# Antibody Fv substitutions against a DUF3562 protein

The target is a DUF3562 domain-containing protein from Nocardioides iriomotensis.

Target sequence: MTLASQVAPDEETRVADVRARLRERFPDLDEDLITRAVDEAHRALDGASVRDFVPILVEKRARDVLLEHSRQ

Starting Fv, with heavy (HC) and light (LC) chains each numbered sequentially: VH: EVQLQQSGPELVKPGASVKVSCKASGYDFTIYYIYWVKQNHGESLEWIAYIDPVSGSIFYNQKFQGKATVTLDKSSSTAFMHLNSLTSEDSAVYYCARDAYVPGFWGQGTLVTVSA VL: QAVVTQESALTTSPGETVTLTCRSSTGAITTDNDANWVQEKPDHLFSGLIGVRNIRAPGVPARFSGSLTGDKAVLTITGAQTEDEAIYFCALEYNGRWVFGGGTKLTVL

The two are predicted to dock like this:
């Protein structure tokens, strides 16, 4: 039985994949902005008890932030 | 169990406003977007808006800008949609849904009928 | 301005495999469009079936699957059952904006 305080390796890997996909999707945006958007979205979900969808929700939130930055 | 319970049907006159509520239960209200959808005459669906309960950010379909205003109350786990200046074209069933991005749960719908 | 197009109606029989398609007026559907599928059963009973990255919703039978094939999104029902008679909507996201298809009425006879 895994201790409840540990973050599963799958979640970290899946969030890293989110960063990579967003870098490809927003090649003209600063890499630090992409990293901050992903990290902030991830931290906002620290309280979620059901973790299976966290990387998907991180991607959606981070993408929405990045879309606002890319609009003129 | 996850549930989205919507307010009951509305029968109103042209020019009136309505406020539809969507009470969420069975999950953490603060981690999923809530979106609103219009079903025209029992067939076509139009996305109205979605709201992020974490940030409070709202994303509107341009067609509904000025017609619909979405809000939420975290303390009651309730989302709201206000429709103003109603016409017969606004007669429809309106749904709230939890985050269709990750297949979600839908409310039962709220029938709005605008009749002279 | 994007238009999302689906077959208006399809008929199948129990046990058959049926495919429903979803096309975008803007070109090929990619993973950036977050294609997803919603079922409407009689009396306005909506449920999500397939989400982003073709994730099947909890409790949705394994006979339902989503894919991107060629330039379109596809919902496949492998071994259709009579309770699958419903209207199926696809929805696509375009940079934060969602558009539904017109829905496909599936009849299972």
């Amino acid at each position: 039985m895994t201790l409840a305080s540990q973050v599963a390796p799958d979640e970290e890997t899946r969030v890293a994949d989110v960063r990579a996909r967003l870098r490809e999707r927003f090649p003209d945006l600063d890499e630090d902005l992409i990293t901050r958007a992903v990290d902030e979205a991830h931290r906002a979900l620290d309280g979620a008890s059901v973790r299976d969808f966290v990387p998907i929700l991180v991607e959606k939130r981070a993408r929405d932030v990045l879309l606002e930055h890319s609009r003129q | 169990e996850v549930q989205l319970q919507q307010s009951g049907p509305e029968l109103v006159k042209p020019g009136a406003s309505v406020k539809v509520s969507c009470k969420a239960s069975g999950y953490d209200f603060t981690i999923y977007y809530i979106y609103w959808v219009k079903q025209n005459h029992g067939e076509s669906l139009e996305w109205i808006a979605y709201i992020d309960p974490v940030s409070g950010s709202i994303f509107y379909n341009q067609k509904f800008q000025g017609k619909a205003t979405v809000t939420l109350d975290k303390s009651s786990s309730t989302a709201f949609m206000h429709l103003n200046s109603l016409t017969s074209e606004d007669s429809a069933v309106y749904y709230c849904a939890r985050d269709a991005y990750v297949p979600g749960f839908w409310g039962q719908g709220t029938l709005v009928t605008v009749s002279a | 301005q994007a238009v999302v197009t689906q077959e208006s109606a399809l008929t199948t029989s129990p046990g058959e495999t049926v495919t429903l398609t979803c096309r975008s007026s803007t070109g090929a559907i990619t993973t950036d469009n977050d294609a997803n599928w919603v079922q409407e059963k009689p009396d306005h009973l909506f449920s999500g079936l397939i989400g982003v990255r073709n994730i099947r919703a909890p409790g949705v039978p394994a006979r339902f699957s989503g894919s991107l094939t060629g330039d379109k999104a596809v919902l496949t029902i492998t071994g259709a059952q009579t309770e699958d008679e419903a209207i199926y909507f696809c929805a696509l996201e375009y940079n934060g904006r969602w558009v539904f298809g017109g829905g496909t009425k599936l009849t299972v006879l």

All structures and binding outcomes here are computed predictions, not measurements.

## 1. HC D52Q

Predicted binding is weaker with HC D52Q, and the parent stays. In CDR-H2, D52 forms a salt bridge with target R61. Glutamine still touches that arginine but is neutral, so the lost charge pairing is the likely cost.

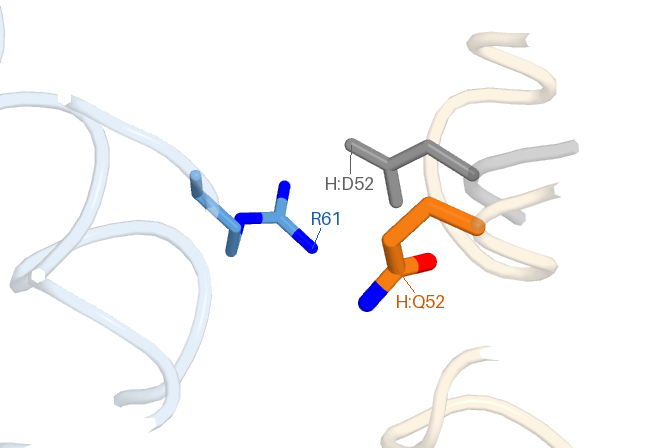
HC D52Q beside target R61, with the old side chain in gray, the new one in orange and target residues in blue. The close-ups each come from a single predicted structure, whose polar contacts are dashed; the text counts only contacts that most of the models share.

## 2. HC D28E/V54I

HC D28E/V54I is predicted to bind better and becomes the parent. In CDR-H1, D28 has no lasting contact, whereas the longer glutamate reaches target loop residues A48 and S49 and hydrogen-bonds to the side chain and backbone of S49. In CDR-H2, isoleucine keeps valine's contact with target R61 and adds A44. Extra reach may help at either position.

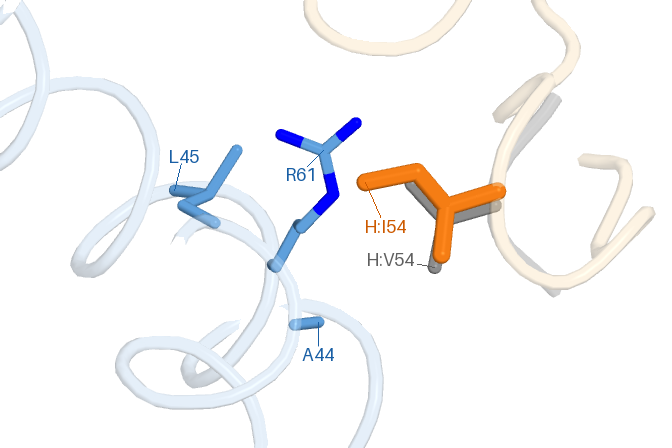
HC V54I with target A44, L45 and R61.

## 3. HC Y33Q, LC R53D

Combining HC Y33Q with LC R53D is computed to be unfavorable, so neither is kept. HC Y33 lies against target K60 and R61 and hydrogen-bonds to D64; glutamine loses the R61 contact. In CDR-L2, aspartate removes the like-charge encounter of R53 with target R21 but only grazes I56. Any electrostatic relief appears insufficient.

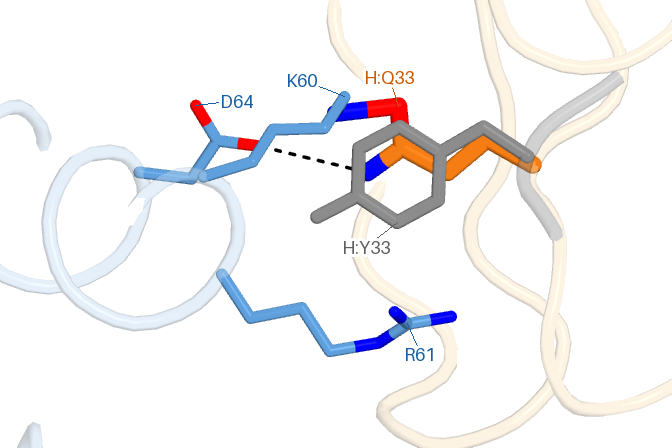
HC Y33Q with target K60, R61 and D64.

## 4. HC E28Y/Y50H/Y101F

The HC E28Y/Y50H/Y101F mutant is expected to be a weaker binder and is dropped. Y28 gives up glutamate's hydrogen bonds to target S49, and H50 loses tyrosine's bond to D64. LC N95 also loses its backbone bond to target R71.

In CDR-H3, F101 keeps target I56 and adds F53. Elsewhere, HC S57 bonds to target E68 and LC E93 settles against R63. The lost hydrogen bonds plausibly outweigh these gains.

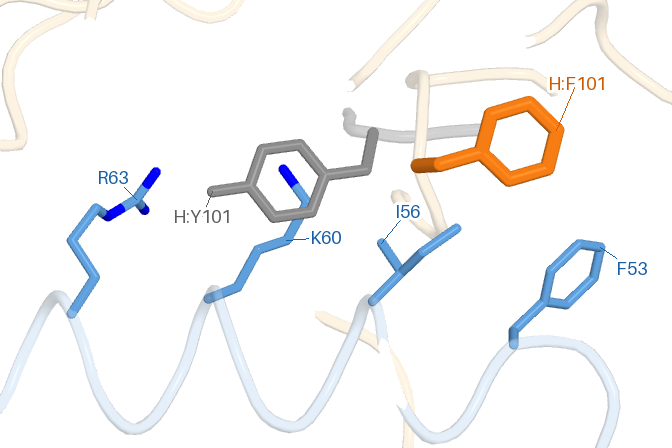
HC Y101F with target F53, I56, K60 and R63.

## 5. HC Y32F/Y33S

HC Y32F/Y33S is predicted to be harmful, leaving the parent unchanged. F32 preserves the contact with target L57. Serine at 33 hydrogen-bonds to target K60 but loses the ring's packing against K60 and R61 and the bond to D64. Position 33 is the likelier cause, though it is not tested alone.

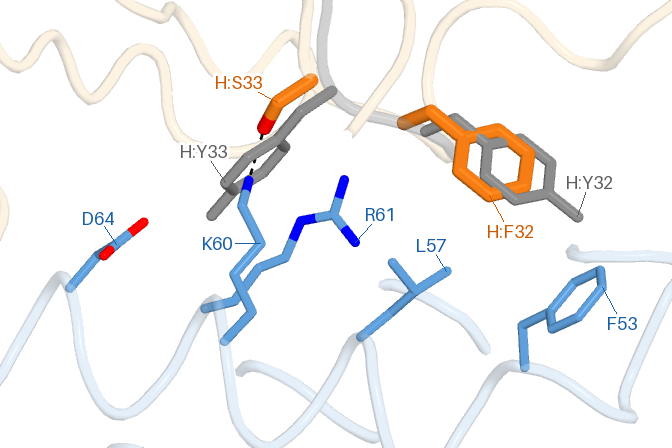
HC Y32F/Y33S with target F53, L57, K60, R61 and D64.

## 6. HC Y101D, LC D34R

With HC Y101D and LC D34R, predicted binding is much weaker, and both are discarded. HC D101 trades hydrophobic contact with target I56 for a salt bridge to K60. In CDR-L1, the charge reversal replaces a salt bridge to target R63 with probable repulsion. The pose shifts, separating HC I54 from target R61 and breaking the backbone bond from LC N95 to R71.

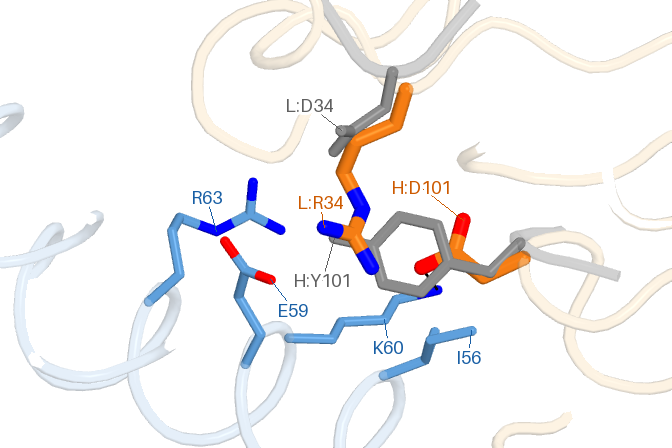
HC Y101D and LC D34R with target I56, E59, K60 and R63.

## 7. LC D32Y

LC D32Y leaves predicted binding about the same and is not adopted. The CDR-L1 aspartate rests against target R25. Tyrosine keeps that contact, extends to R21 and hydrogen-bonds to E24 and the R21 backbone, while LC T31 also bonds to R21. These extra contacts bring no evident benefit.

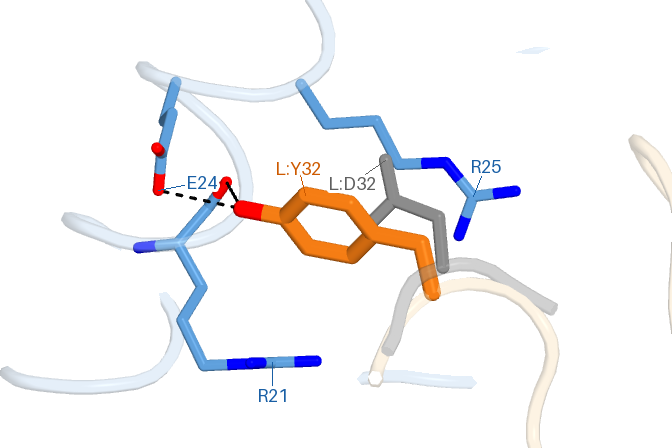
LC D32Y with target R21, E24 and R25.

## 8. HC Y50R/D52Y, LC D34G

HC Y50R/D52Y with LC D34G is predicted to bind far worse, and the parent stands. HC R50 turns a hydrogen bond with target D64 into a salt bridge but brings positive charge near R63. HC Y52 touches target R61 without pairing its charge, and LC G34 abandons R63.

Losing the acidic partners of both arginines probably matters most. HC Y32 and A100 gain contact with target F53, but HC I54 leaves R61 and LC N95 leaves L67.

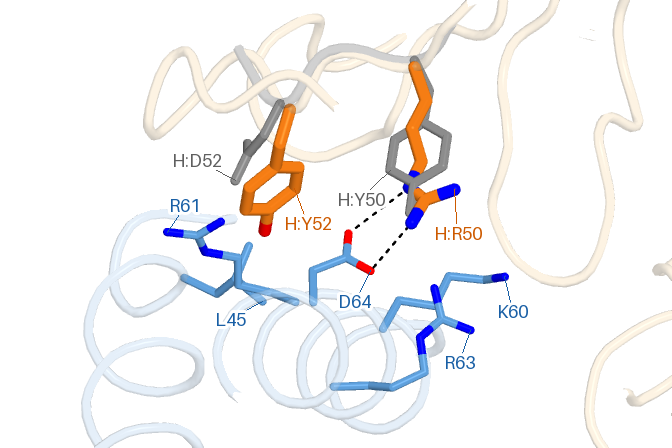
HC Y50R/D52Y with target L45, K60, R61, R63 and D64.

## 9. HC I54R

HC I54R is computed to be strongly unfavorable and is rejected. Isoleucine sits against target A44 and R61, where a long, positive side chain could crowd the site and repel R61. The mutant has no reliable pose, so this explanation is tentative.

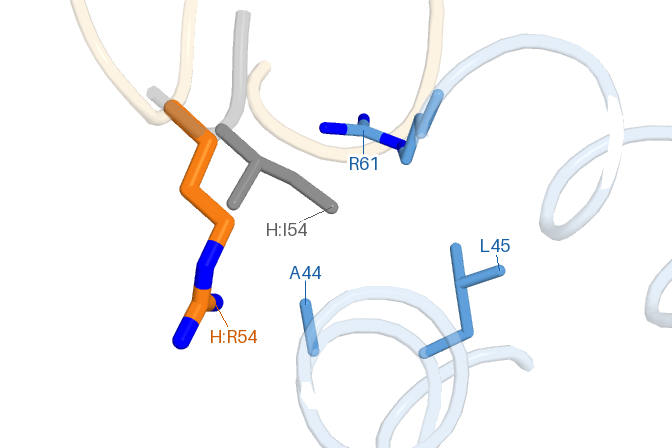
HC I54R with target A44, L45 and R61.

## 10. HC I31W, LC G96Q

Predicted binding is stronger for HC I31W with LC G96Q, which becomes the parent. In CDR-H1, tryptophan keeps isoleucine's contacts with target L45 and A48 and adds G47, although a backbone bond to R61 is absent here.

In CDR-L3, glycine only brushes target L67. Glutamine lies against D64 and L67 and hydrogen-bonds to D64, E68 and R71, while HC Y50 loses its packing against D64. An amide both donates and accepts hydrogen bonds, which suits this mixed-charge helix face. Either substitution could supply the gain.

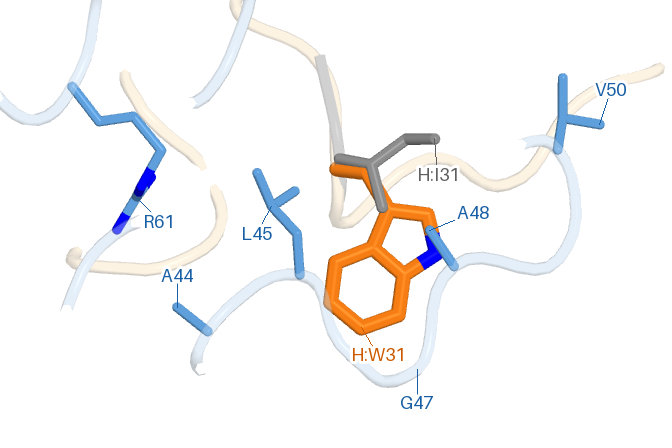
HC I31W with target A44, L45, G47, A48, V50 and R61.

## 11. HC I54F, LC N95D

Pairing HC I54F with LC N95D gives an expected weaker binder, which is set aside. HC F54 touches target A44 but loses L45 and R61, and HC E28 loses its bonds to S49. LC D95 keeps target L67, converts a hydrogen bond with R25 into a salt bridge and adds a backbone bond to R71. The losses suggest that the ring fits poorly at HC 54.

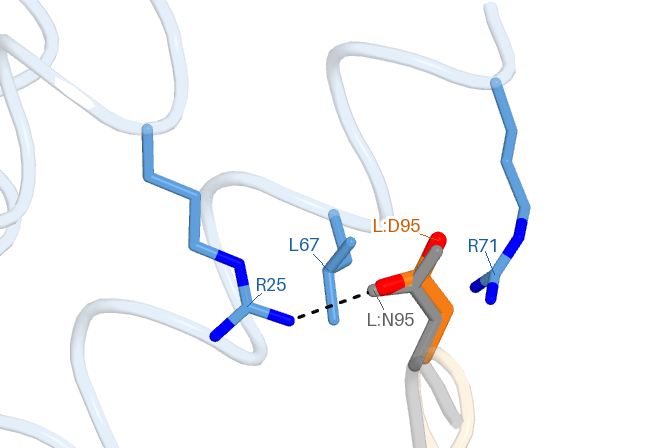
LC N95D with target R25, L67 and R71.

## 12. LC E93M

On its own, LC E93M makes predicted binding much weaker, so the parent is retained. This CDR-L3 glutamate forms salt bridges with target K60 and R63, despite lying near acidic D64. Methionine only skims R63. HC Y50 also loses target K60, and LC Q96 its packing against D64. HC D99 picks up a salt bridge to K60, apparently too little to compensate in this parent.

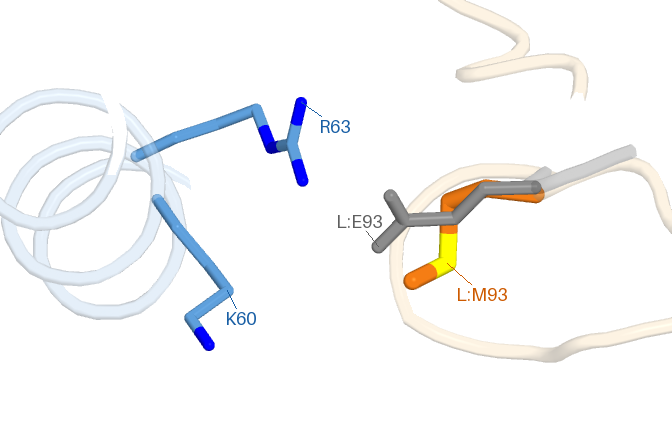
LC E93M with target K60 and R63.

## 13. HC G104E

HC G104E is predicted to be helpful and is carried forward. Glycine makes no lasting contact and glutamate merely grazes target F53, so the effect is probably indirect, through CDR-H3. HC D99 now forms a salt bridge with target K60, while HC A100 meets F53 and bonds to K60 through its backbone. K60 in turn leaves HC Y50 and LC E93.

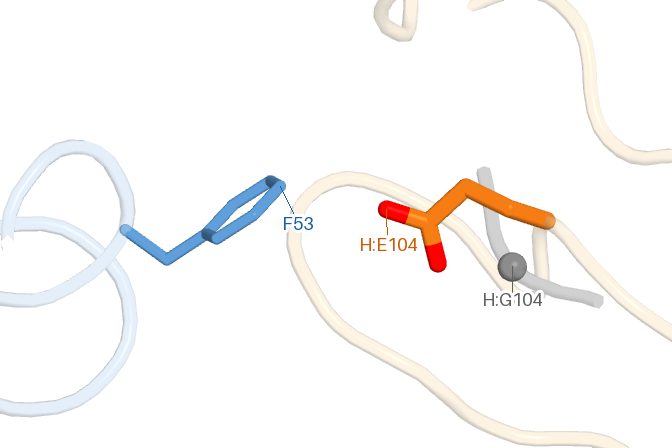
HC G104E with target F53.

## 14. LC D34E

The LC D34E mutant is predicted to bind worse and is not kept. Both acids form a salt bridge with target R63, but with glutamate, LC D32 loses its bridge to R25 and LC Q96 its bond to E68. The extra methylene may displace the neighboring loops.

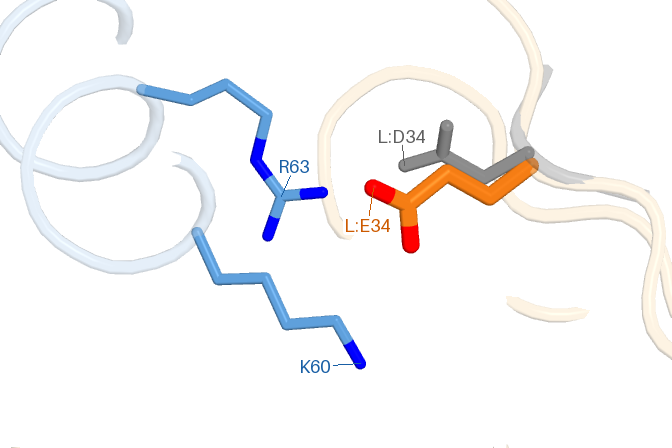
LC D34E with target K60 and R63.

## 15. HC I58T, LC E93M/N95Q

HC I58T with LC E93M/N95Q is computed to be favorable and becomes the parent. HC 58 has no lasting target contact before or after. LC M93 lies against target R63, giving up the salt bridge but also the like charge near D64. LC Q95 loses asparagine's bonds to R25 and R71 and only brushes L67 and R71. New hydrogen bonds involving backbone atoms join HC E28 to target V50, HC Y101 to K60 and LC D32 to R25.

E93M is predicted to be very harmful in mutant 12, but there E93 also pairs with target K60, a role HC D99 already fills in this parent. That may make the glutamate dispensable, though the contacts do not show which substitution helps.

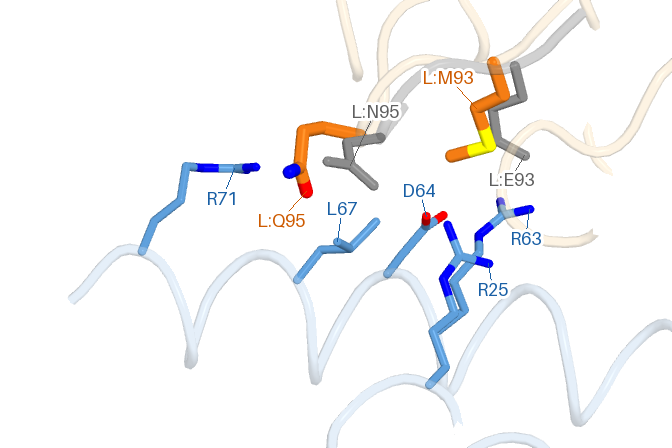
LC E93M/N95Q with target R25, R63, D64, L67 and R71.

## 16. HC Y32D/Y50S

HC Y32D/Y50S is expected to be a far weaker binder and is discarded. Y32 covers target F53 and L57, a hydrophobic patch ill suited to aspartate. Y50 rests against target D64 and hydrogen-bonds to it, probably beyond serine's reach. No dependable pose emerges, so these reasons rest on the parent's contacts.

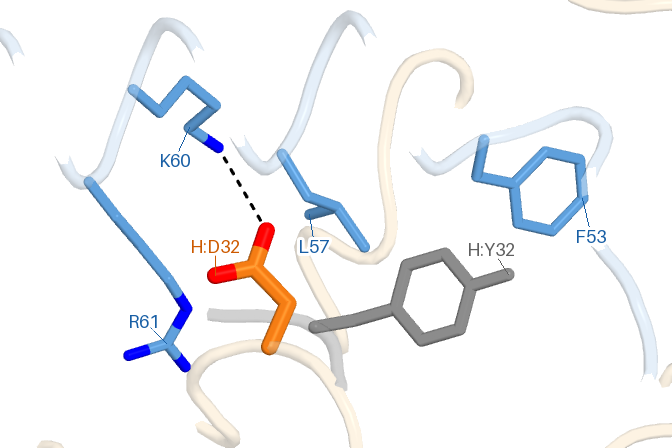
HC Y32D with target F53, L57, K60 and R61.

## 17. HC T30S

HC T30S is predicted to be harmless but offers no gain, and the parent stays. The CDR-H1 threonine only grazes target R61 and serine makes no lasting contact, consistent with a peripheral position.

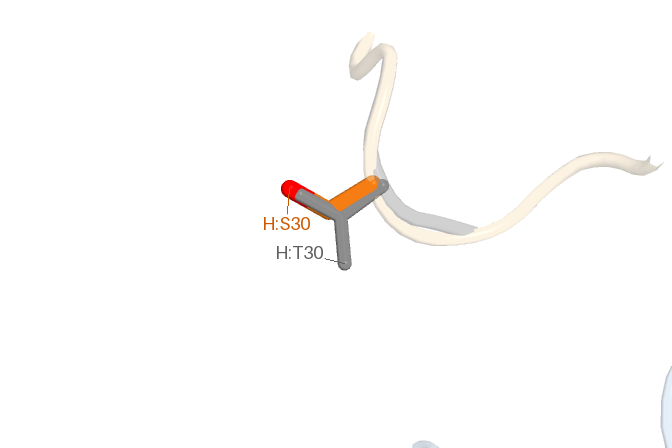
Close-up of HC T30S, with no target residue near enough to be drawn.

## The resulting design

Mutant 15 is the best overall, with a confidently modelled interface and far stronger predicted binding than the start. It carries HC D28E/I31W/V54I/I58T/G104E and LC E93M/N95Q/G96Q.

Final sequence: VH: EVQLQQSGPELVKPGASVKVSCKASGYEFTWYYIYWVKQNHGESLEWIAYIDPISGSTFYNQKFQGKATVTLDKSSSTAFMHLNSLTSEDSAVYYCARDAYVPEFWGQGTLVTVSA VL: QAVVTQESALTTSPGETVTLTCRSSTGAITTDNDANWVQEKPDHLFSGLIGVRNIRAPGVPARFSGSLTGDKAVLTITGAQTEDEAIYFCALMYQQRWVFGGGTKLTVL

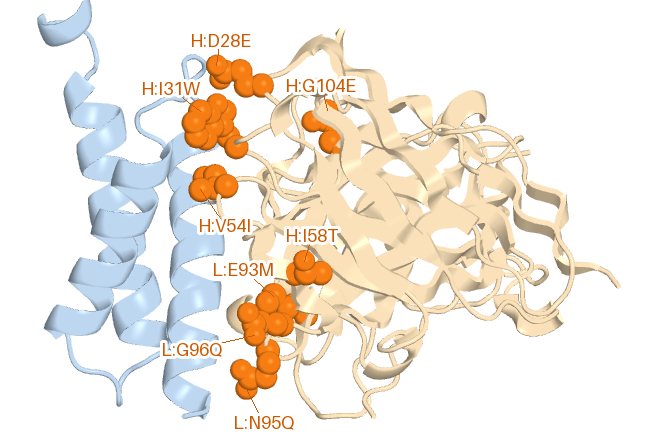
The final complex, with the target in pale blue, the binder in pale orange and side chains that differ from the start as orange spheres.

## What the target wants

The predictions favor acidic partners for the target's basic helix face: HC D52 for R61, HC D99 for K60 and LC D34 for R63, where aspartate does better than glutamate. They also favor designs with aromatic HC Y32 and Y101 over target F53, I56 and L57, and with HC Y33 and Y50 hydrogen-bonding to D64.

At the edges, the favored designs cover target A44 to A48 with HC I54 and W31, bond to the S49 loop through HC E28, and meet L67, E68 and R71 with LC Q96. Glutamate at HC 104 appears to help indirectly, while LC 93 tolerates methionine only in some contexts.

The predictions argue against positive side chains near target R61 or R63, removing the acids at HC 52 or LC 34, and replacing the central tyrosines with small or charged residues.